Student: What is the starting design, and how does it sit on its target?

The target, a DUF3024 domain-containing protein from Vibrio: MSVVNLILHQLEKAAELACHRRNQNLPFEVGTANYAVVEQGVVFMQNHYKMDSNHSDYSSVVAKITYTEHPLYWSLWLRQETQGTETWIPYEYLSGSRTLKEVIEVVVMDPHNSIWFQK

The starting 70-residue minibinder: NLPPNARPIRRFPANTARRSRRGRRKARRRAAELRARGFRIEVERFEDDGERYAGVYYLGRTPAKMRAMQ

The predicted pose of the binder on its target:
């Protein structure tokens, strides 16, 4: 098994568990956390389901974790929309880490309520 | 006191004076339920597409709830 396959596998398992942990104890109105694997990381989204007459099902991309291999380093990005243009900005309280667990804990806990909700 | 660009997680119609009172009551009731679970919640009025609403806004977890989850 190549080092690339091991790194991506580690990240995917961590992302799956992160979404599970987040979903266990939030109000249904917040939506549900999910993730998708991309070329160099994972993307997190929040799914919103129809709750009453004024809501439609939709999904919002909120964050991503990317990595490098030499050295192994994990970066946390937030999705930002400015004037109709969507970009990725570094998370100001932890833009990256050598330890995946540290990044995952920040995603799960969202201590500033700014990863899963756009300011 | 909401952050700029805050979006409600729930809305109740408030188009007339009667509906405004009813909508605010429903929003406050839901806010109280969520606050009791350790969430930071605000209720504020807003307009979307010309219609008025009482909105429920999620602002995160209280410090006590954060500690309980660790």
């Amino acid at each position: 098994m190549s080092v690339v396959n091991l790194i991506l596998h580690q990240l995917e398992k961590a992302a799956e568990l992160a979404c599970h942990r987040r979903n266990q104890n939030l109000p249904f109105e917040v939506g549900t956390a999910n993730y998708a694997v991309v070329e160099q990381g994972v993307v997190f989204m929040q799914n919103h389901y129809k709750m009453d007459s004024n809501h439609s099902d939709y999904s919002s991309v909120v964050a991503k974790i990317t990595y490098t291999e030499h050295p192994l380093y994990w970066s946390l990005w937030l999705r930002q929309e400015t004037q109709g243009t969507e970009t990725w900005i570094p998370y100001e309280y932890l833009s990256g880490s050598r330890t995946l667990k540290e990044v995952i804990e920040v995603v799960v806990m969202d201590p500033h309520n700014s990863i899963w909700f756009q300011k | 006191n909401l952050p700029p660009n805050a979006r409600p997680i729930r809305r109740f119609p408030a188009n007339t004076a009667r509906r405004s009172r009813r909508g605010r009551r429903k929003a406050r009731r839901r806010a109280a339920e969520l606050r009791a679970r350790g969430f930071r919640i605000e209720v504020e009025r807003f307009e979307d597409d010309g219609e008025r609403y009482a909105g429920v806004y999620y602002l995160g977890r209280t410090p006590a709830k954060m500690r309980a989850m660790q």

Tutor: All structures and binding effects here are model predictions, so experiments might show otherwise. The binder's Arg10 and Arg30 form salt bridges with target Glu29. Its Ile9, Leu34, Phe39 and Tyr58 cover a largely nonpolar patch around target Leu26, Pro27 and Val30. Its second helix lays Met66 and Met69 against target Met109.

Student: Up, down or flat: how does Arg10→Ala affect predicted binding?

Tutor: Sharply down. Arg10, on the binder's first strand, lies against target Glu29 and pairs with its negative charge. Alanine has neither the reach nor the charge, and the variant finds no reliable pose, suggesting that this pairing anchors the binder. The start remains the baseline, the design each step builds on.

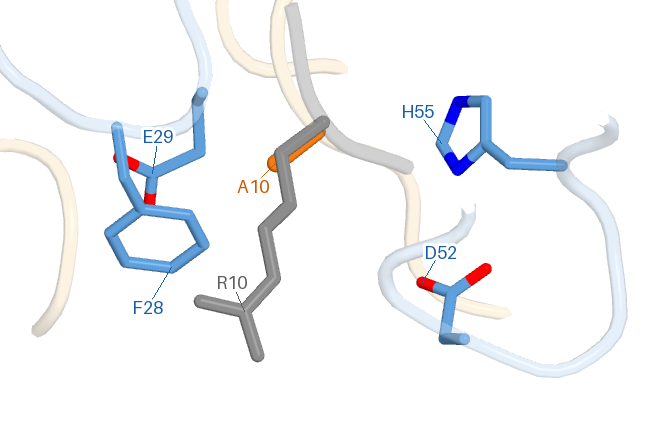
Arg10→Ala on the earlier pose, near target Glu29 and Asp52, with the old side chain gray, the new one orange and target residues blue. Throughout, dashed lines are the polar contacts of just the one model drawn; the text follows the consensus of the predictions, so the two can differ.

Student: Is Phe39→Arg + Gln70→Met a stronger binder?

Tutor: No, it is predicted to be far weaker, with no dependable placement. Phe39, on the second strand, covers target Leu26 and Pro27, while the terminal Gln70 only grazes target Met109. A charge on that greasy patch is the likelier culprit, though this step cannot separate the replacements.

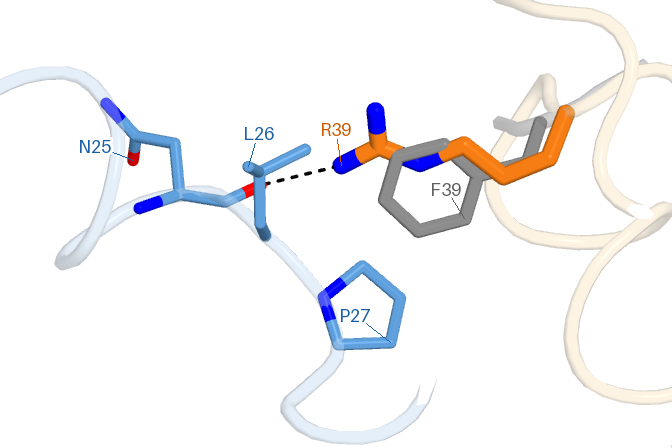
Phe39→Arg beside target Asn25, Leu26 and Pro27.

Student: Does Arg28→Glu + Lys65→Leu reduce the binder's affinity?

Tutor: No, it raises the predicted affinity, and this becomes the baseline. The replaced residues' contacts don't explain why: position 28, in the first helix, has no lasting contact either way, and position 65, in the second, still just brushes target Asn25. The pose shifts, however. Binder Arg11 gains a backbone hydrogen bond with target Met51 and a salt bridge with Asp52, while binder Tyr58 leaves target Phe117. Neither replacement can be credited alone.

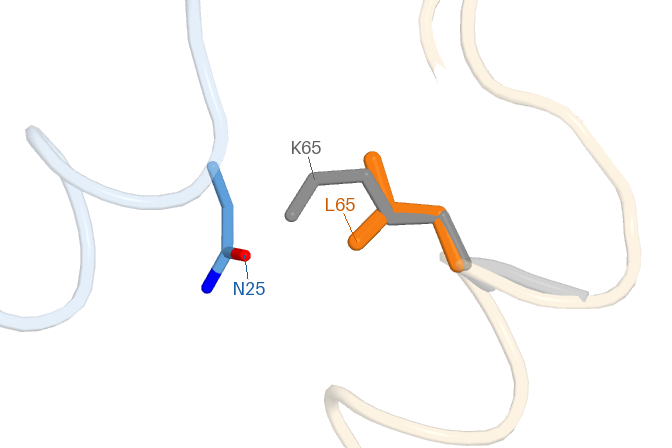
Lys65→Leu near target Asn25, with the old binder laid onto the new pose.

Student: Does binding get worse or better with Arg37→Ser?

Tutor: Much worse, the predictions say, so Arg37 stays. From the binder's first helix it hydrogen-bonds to the backbone of target Gln24, whereas serine makes no stable contact. Binder Arg11 also loses its backbone bond to target Met51. This position probably needs a long side chain to reach across.

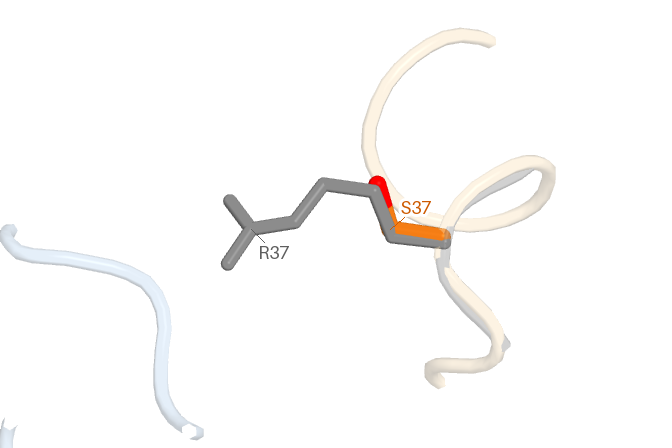
Arg37→Ser, with the old binder laid onto the new pose and no target residue close enough to draw.

Student: True or false: with Phe39→Tyr, the binder no longer binds as well as the baseline.

Tutor: True, it is expected to bind far less well. Tyrosine keeps phenylalanine's contact with target Leu26 and Pro27 and even hydrogen-bonds to the backbone of Asn25, although binder Arg61 loses its own bond there. The contacts give no clear cause. Perhaps the hydroxyl's bulk or polarity costs more than its bond returns.

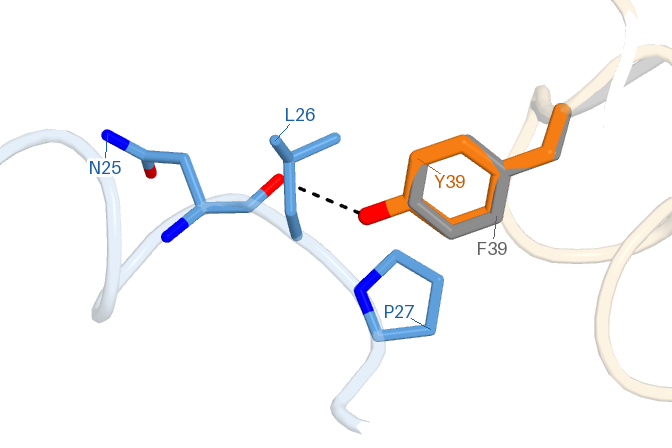
Phe39→Tyr beside target Asn25, Leu26 and Pro27, with the old binder laid onto the new pose.

Student: Is Ile9→Met + Phe39→Val worth synthesizing for tighter binding?

Tutor: No, it is predicted to bind worse. Ile9, on the first strand, rests against target Glu29 and Val30, but methionine holds no contact there. The small Val39 retains only target Pro27, and the binder takes a different pose. Both replacements thin the packing, so either could be responsible.

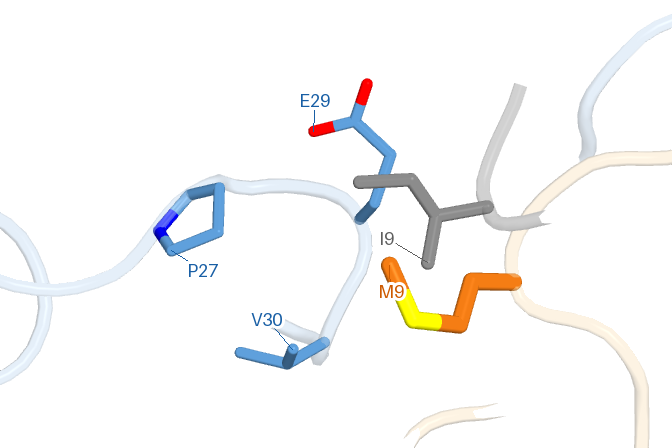
Ile9→Met near target Pro27, Glu29 and Val30.

Student: Up, down or flat for Ile9→Leu + Arg11→Ser + Arg37→Asn + Phe39→Lys?

Tutor: Far down in the prediction, with no trustworthy pose. The variant reshapes the side chain against target Val30, removes the charge paired with Asp52, shortens the residue reaching Gln24 and puts a charge by Leu26 and Pro27. Any of these could hurt.

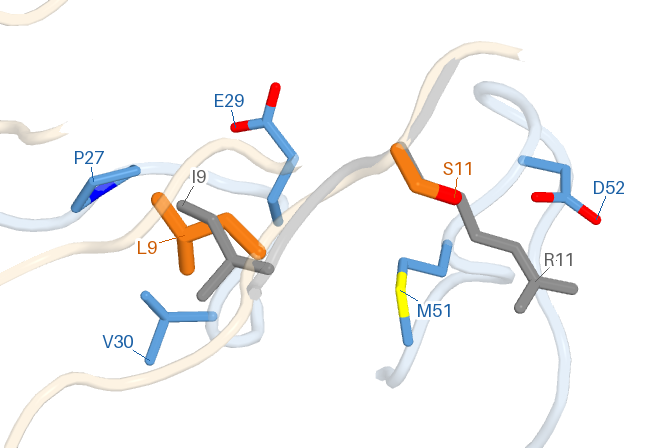
Ile9→Leu and Arg11→Ser on the earlier pose, near target Glu29, Val30, Met51 and Asp52.

Student: Is Arg61→Met a stronger binder?

Tutor: Yes, it is predicted to be stronger, and it becomes the baseline. Arg61, in a binder loop, hydrogen-bonds to the backbone of target Asn25 but sits near the like-charged Arg22. Methionine lightly touches target Val108 and Met109 instead. The pose shifts, returning binder Tyr58 to target Phe117 and letting binder Arg37 bond to the Asn25 backbone. Removing the repulsion while keeping a long side chain plausibly explains the gain.

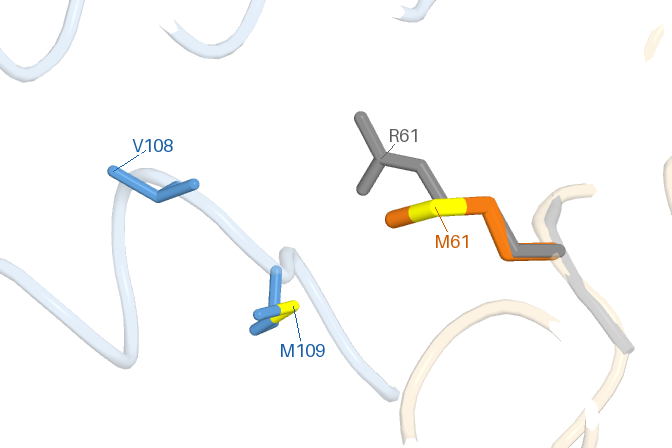
Arg61→Met near target Val108 and Met109, with the old binder laid onto the new pose.

Student: Does Pro8→Val + Arg18→Glu reduce affinity?

Tutor: No, it leaves the computed affinity about as is, and the baseline stands. Neither position 8, on the first strand, nor 18, in the first helix, keeps contact with the target before or after. Even reversing a charge seems to matter little there.

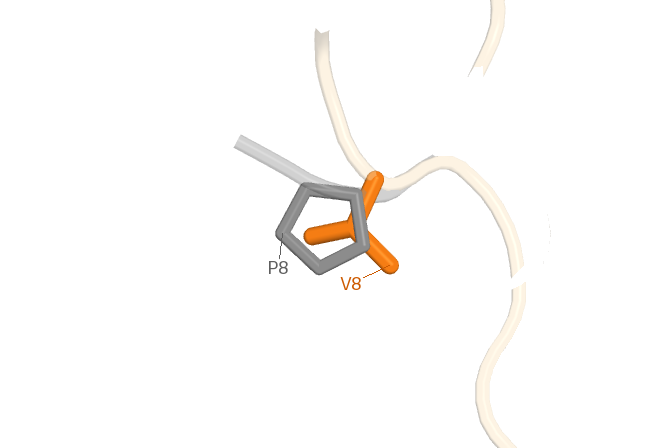
Pro8→Val, with no target residue near enough to show.

Student: Does binding get worse or better with Pro8→Val alone?

Tutor: Most likely neither, by the predictions, so it is not adopted here. Valine, like proline, stays off the target. Binder Arg7 gains contact with target Phe117, and binder Tyr58 with Asn113, without evident benefit.

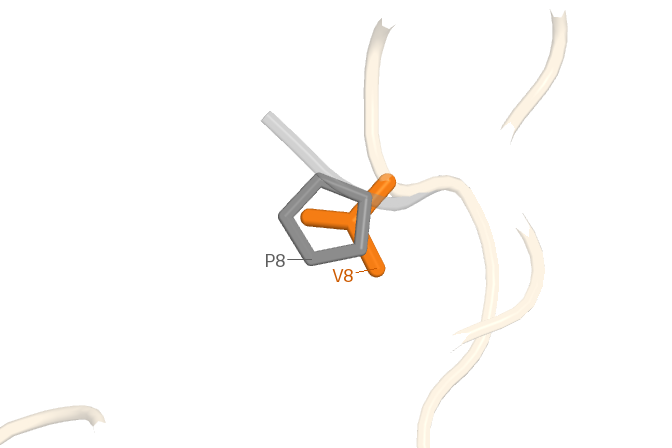
Pro8→Val, with no target residue within drawing range.

Student: True or false: with Glu33→Gln + Phe39→Leu, the binder no longer binds as well as the baseline.

Tutor: False, it is modelled to bind about as well, and the baseline is unchanged. Position 33, in the first helix, has no regular contact in either form. Leu39 keeps target Pro27 but loses Leu26, while binder Arg37 settles against Pro27. A fairly large nonpolar side chain appears able to stand in for the ring.

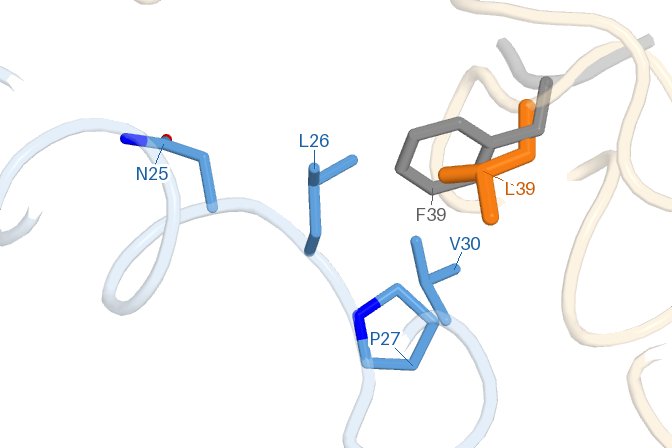
Phe39→Leu beside target Asn25, Leu26, Pro27 and Val30.

Student: Is Met66→Arg worth synthesizing for tighter binding?

Tutor: No, the prediction is weaker binding. From the second helix, arginine lies against target Met109 and Pro111 just as methionine does. With the partners unchanged, the likely cost is holding a charge against a nonpolar surface.

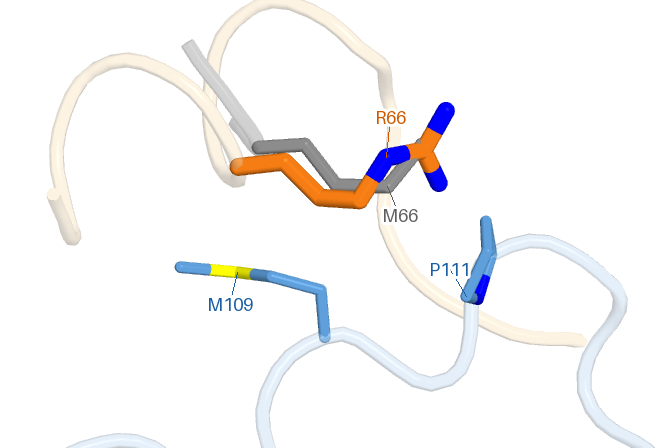
Met66→Arg against target Met109 and Pro111.

Student: Up, down or flat for Met61→Val?

Tutor: Steeply down, as computed. Methionine just reaches target Val108 and Met109, whereas valine only skims Leu26, and binder Arg37 loses its bond to the target Asn25 backbone. Such light contacts hardly explain so large a drop. Still, being uncharged is apparently not enough, and length or flexibility may matter in this loop.

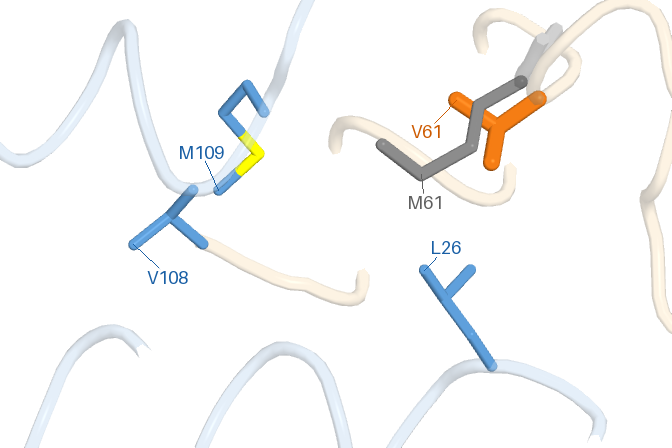
Met61→Val near target Leu26, Val108 and Met109.

Student: Is Arg30→Tyr + Tyr58→Arg a stronger binder?

Tutor: No, it is expected to be much weaker. Tyr30, in the first helix, cannot keep the salt bridge to target Glu29. Arg58, on the third strand, still meets target Val30 and Phe117 and adds hydrogen bonds to Gln46 and the backbones of Val30 and Trp116. But the pose shifts, and binder Ile9 and Arg10 lose their packing against Glu29. The new bonds seem not to compensate, though the blame cannot be divided.

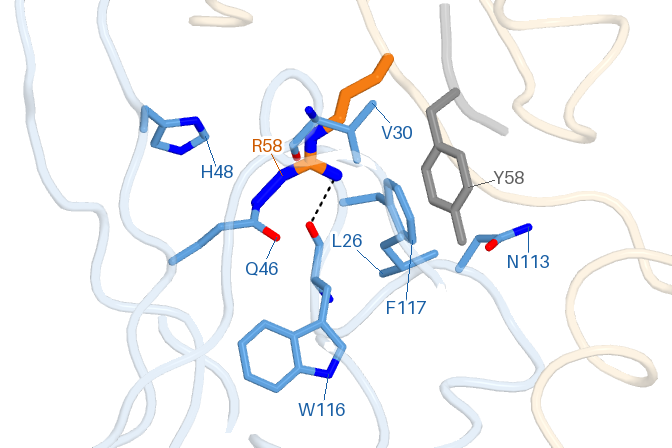
Tyr58→Arg among target Val30, Gln46, Trp116 and Phe117.

Student: Does Arg7→Asn reduce affinity?

Tutor: No, predicted affinity stays about level, and Arg7 is retained. On the first strand, it leans on and hydrogen-bonds to the target's own Tyr58. Asparagine gives that up, so the contact looks dispensable.

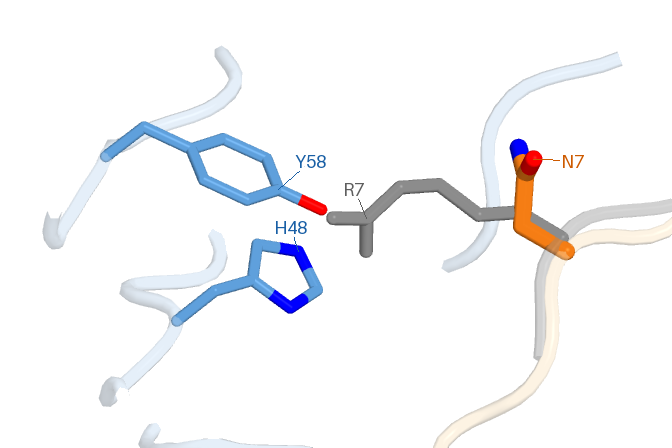
Arg7→Asn near target His48 and Tyr58.

Student: Does binding get worse or better with Asn5→Ser + Pro8→Val + Glu33→Gln + Phe39→Leu?

Tutor: Better, according to the predictions, and all four are carried forward. In the binder's opening loop, Asn5 scarcely reaches target Lys119, whereas Ser5 makes a backbone hydrogen bond to Asn113. Binder Tyr58 also bonds to Asn113, as Leu59 lets go of it. Leu39 covers target Leu26 and Pro27, while Val8 and Gln33 stay out of contact. The other replacements look neutral in earlier steps, which points toward Ser5, but it is never tried alone and the combination may be what counts.

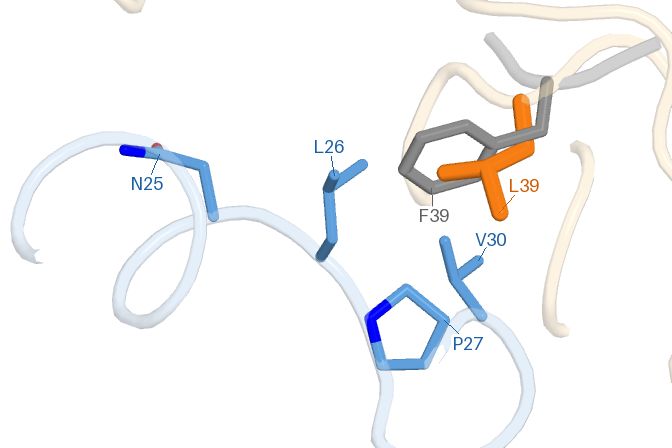
Phe39→Leu with target Asn25, Leu26, Pro27 and Val30.

Student: Which design is best overall?

Tutor: That last one, predicted to bind far better than the start, with a confidently modelled interface. It carries Asn5→Ser + Pro8→Val + Arg28→Glu + Glu33→Gln + Phe39→Leu + Arg61→Met + Lys65→Leu.

Its sequence: NLPPSARVIRRFPANTARRSRRGRRKAERRAAQLRARGLRIEVERFEDDGERYAGVYYLGMTPALMRAMQ

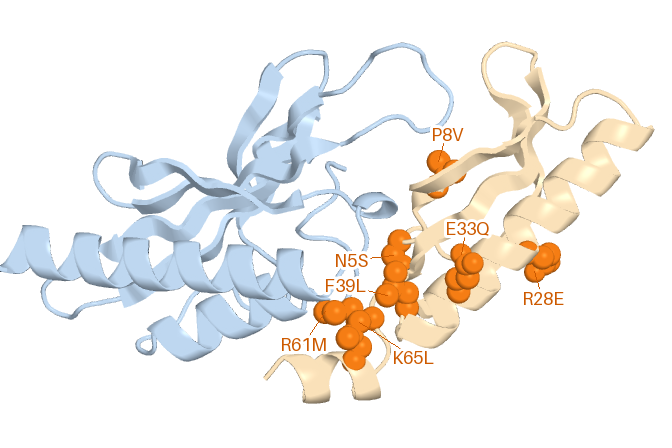
The whole final complex, with the target pale blue, the binder pale orange and side chains that differ from the start as orange spheres.

Student: What does this target want from a binder?

Tutor: The predictions favor positive charge at target Glu29, from binder Arg10 and probably Arg30. Around target Leu26, Pro27 and Val30, they favor nonpolar packing from binder Ile9, Leu34 and leucine or phenylalanine at 39, with the long Arg37 alongside. Binder Tyr58 spans target Val30, Asn113 and Phe117, and both it and Ser5 make backbone hydrogen bonds with Asn113. Near target Met109, long, uncharged side chains are preferred, namely methionine at binder positions 61 and 66.

They disfavor short side chains at binder positions 10, 37 and 61, arginine at 61 or 66, and tyrosine or probably any charge at 39. Positions 7, 8, 18 and 33 appear more forgiving. Avoid trading nonpolar fit or the Glu29 pairing for extra hydrogen bonds.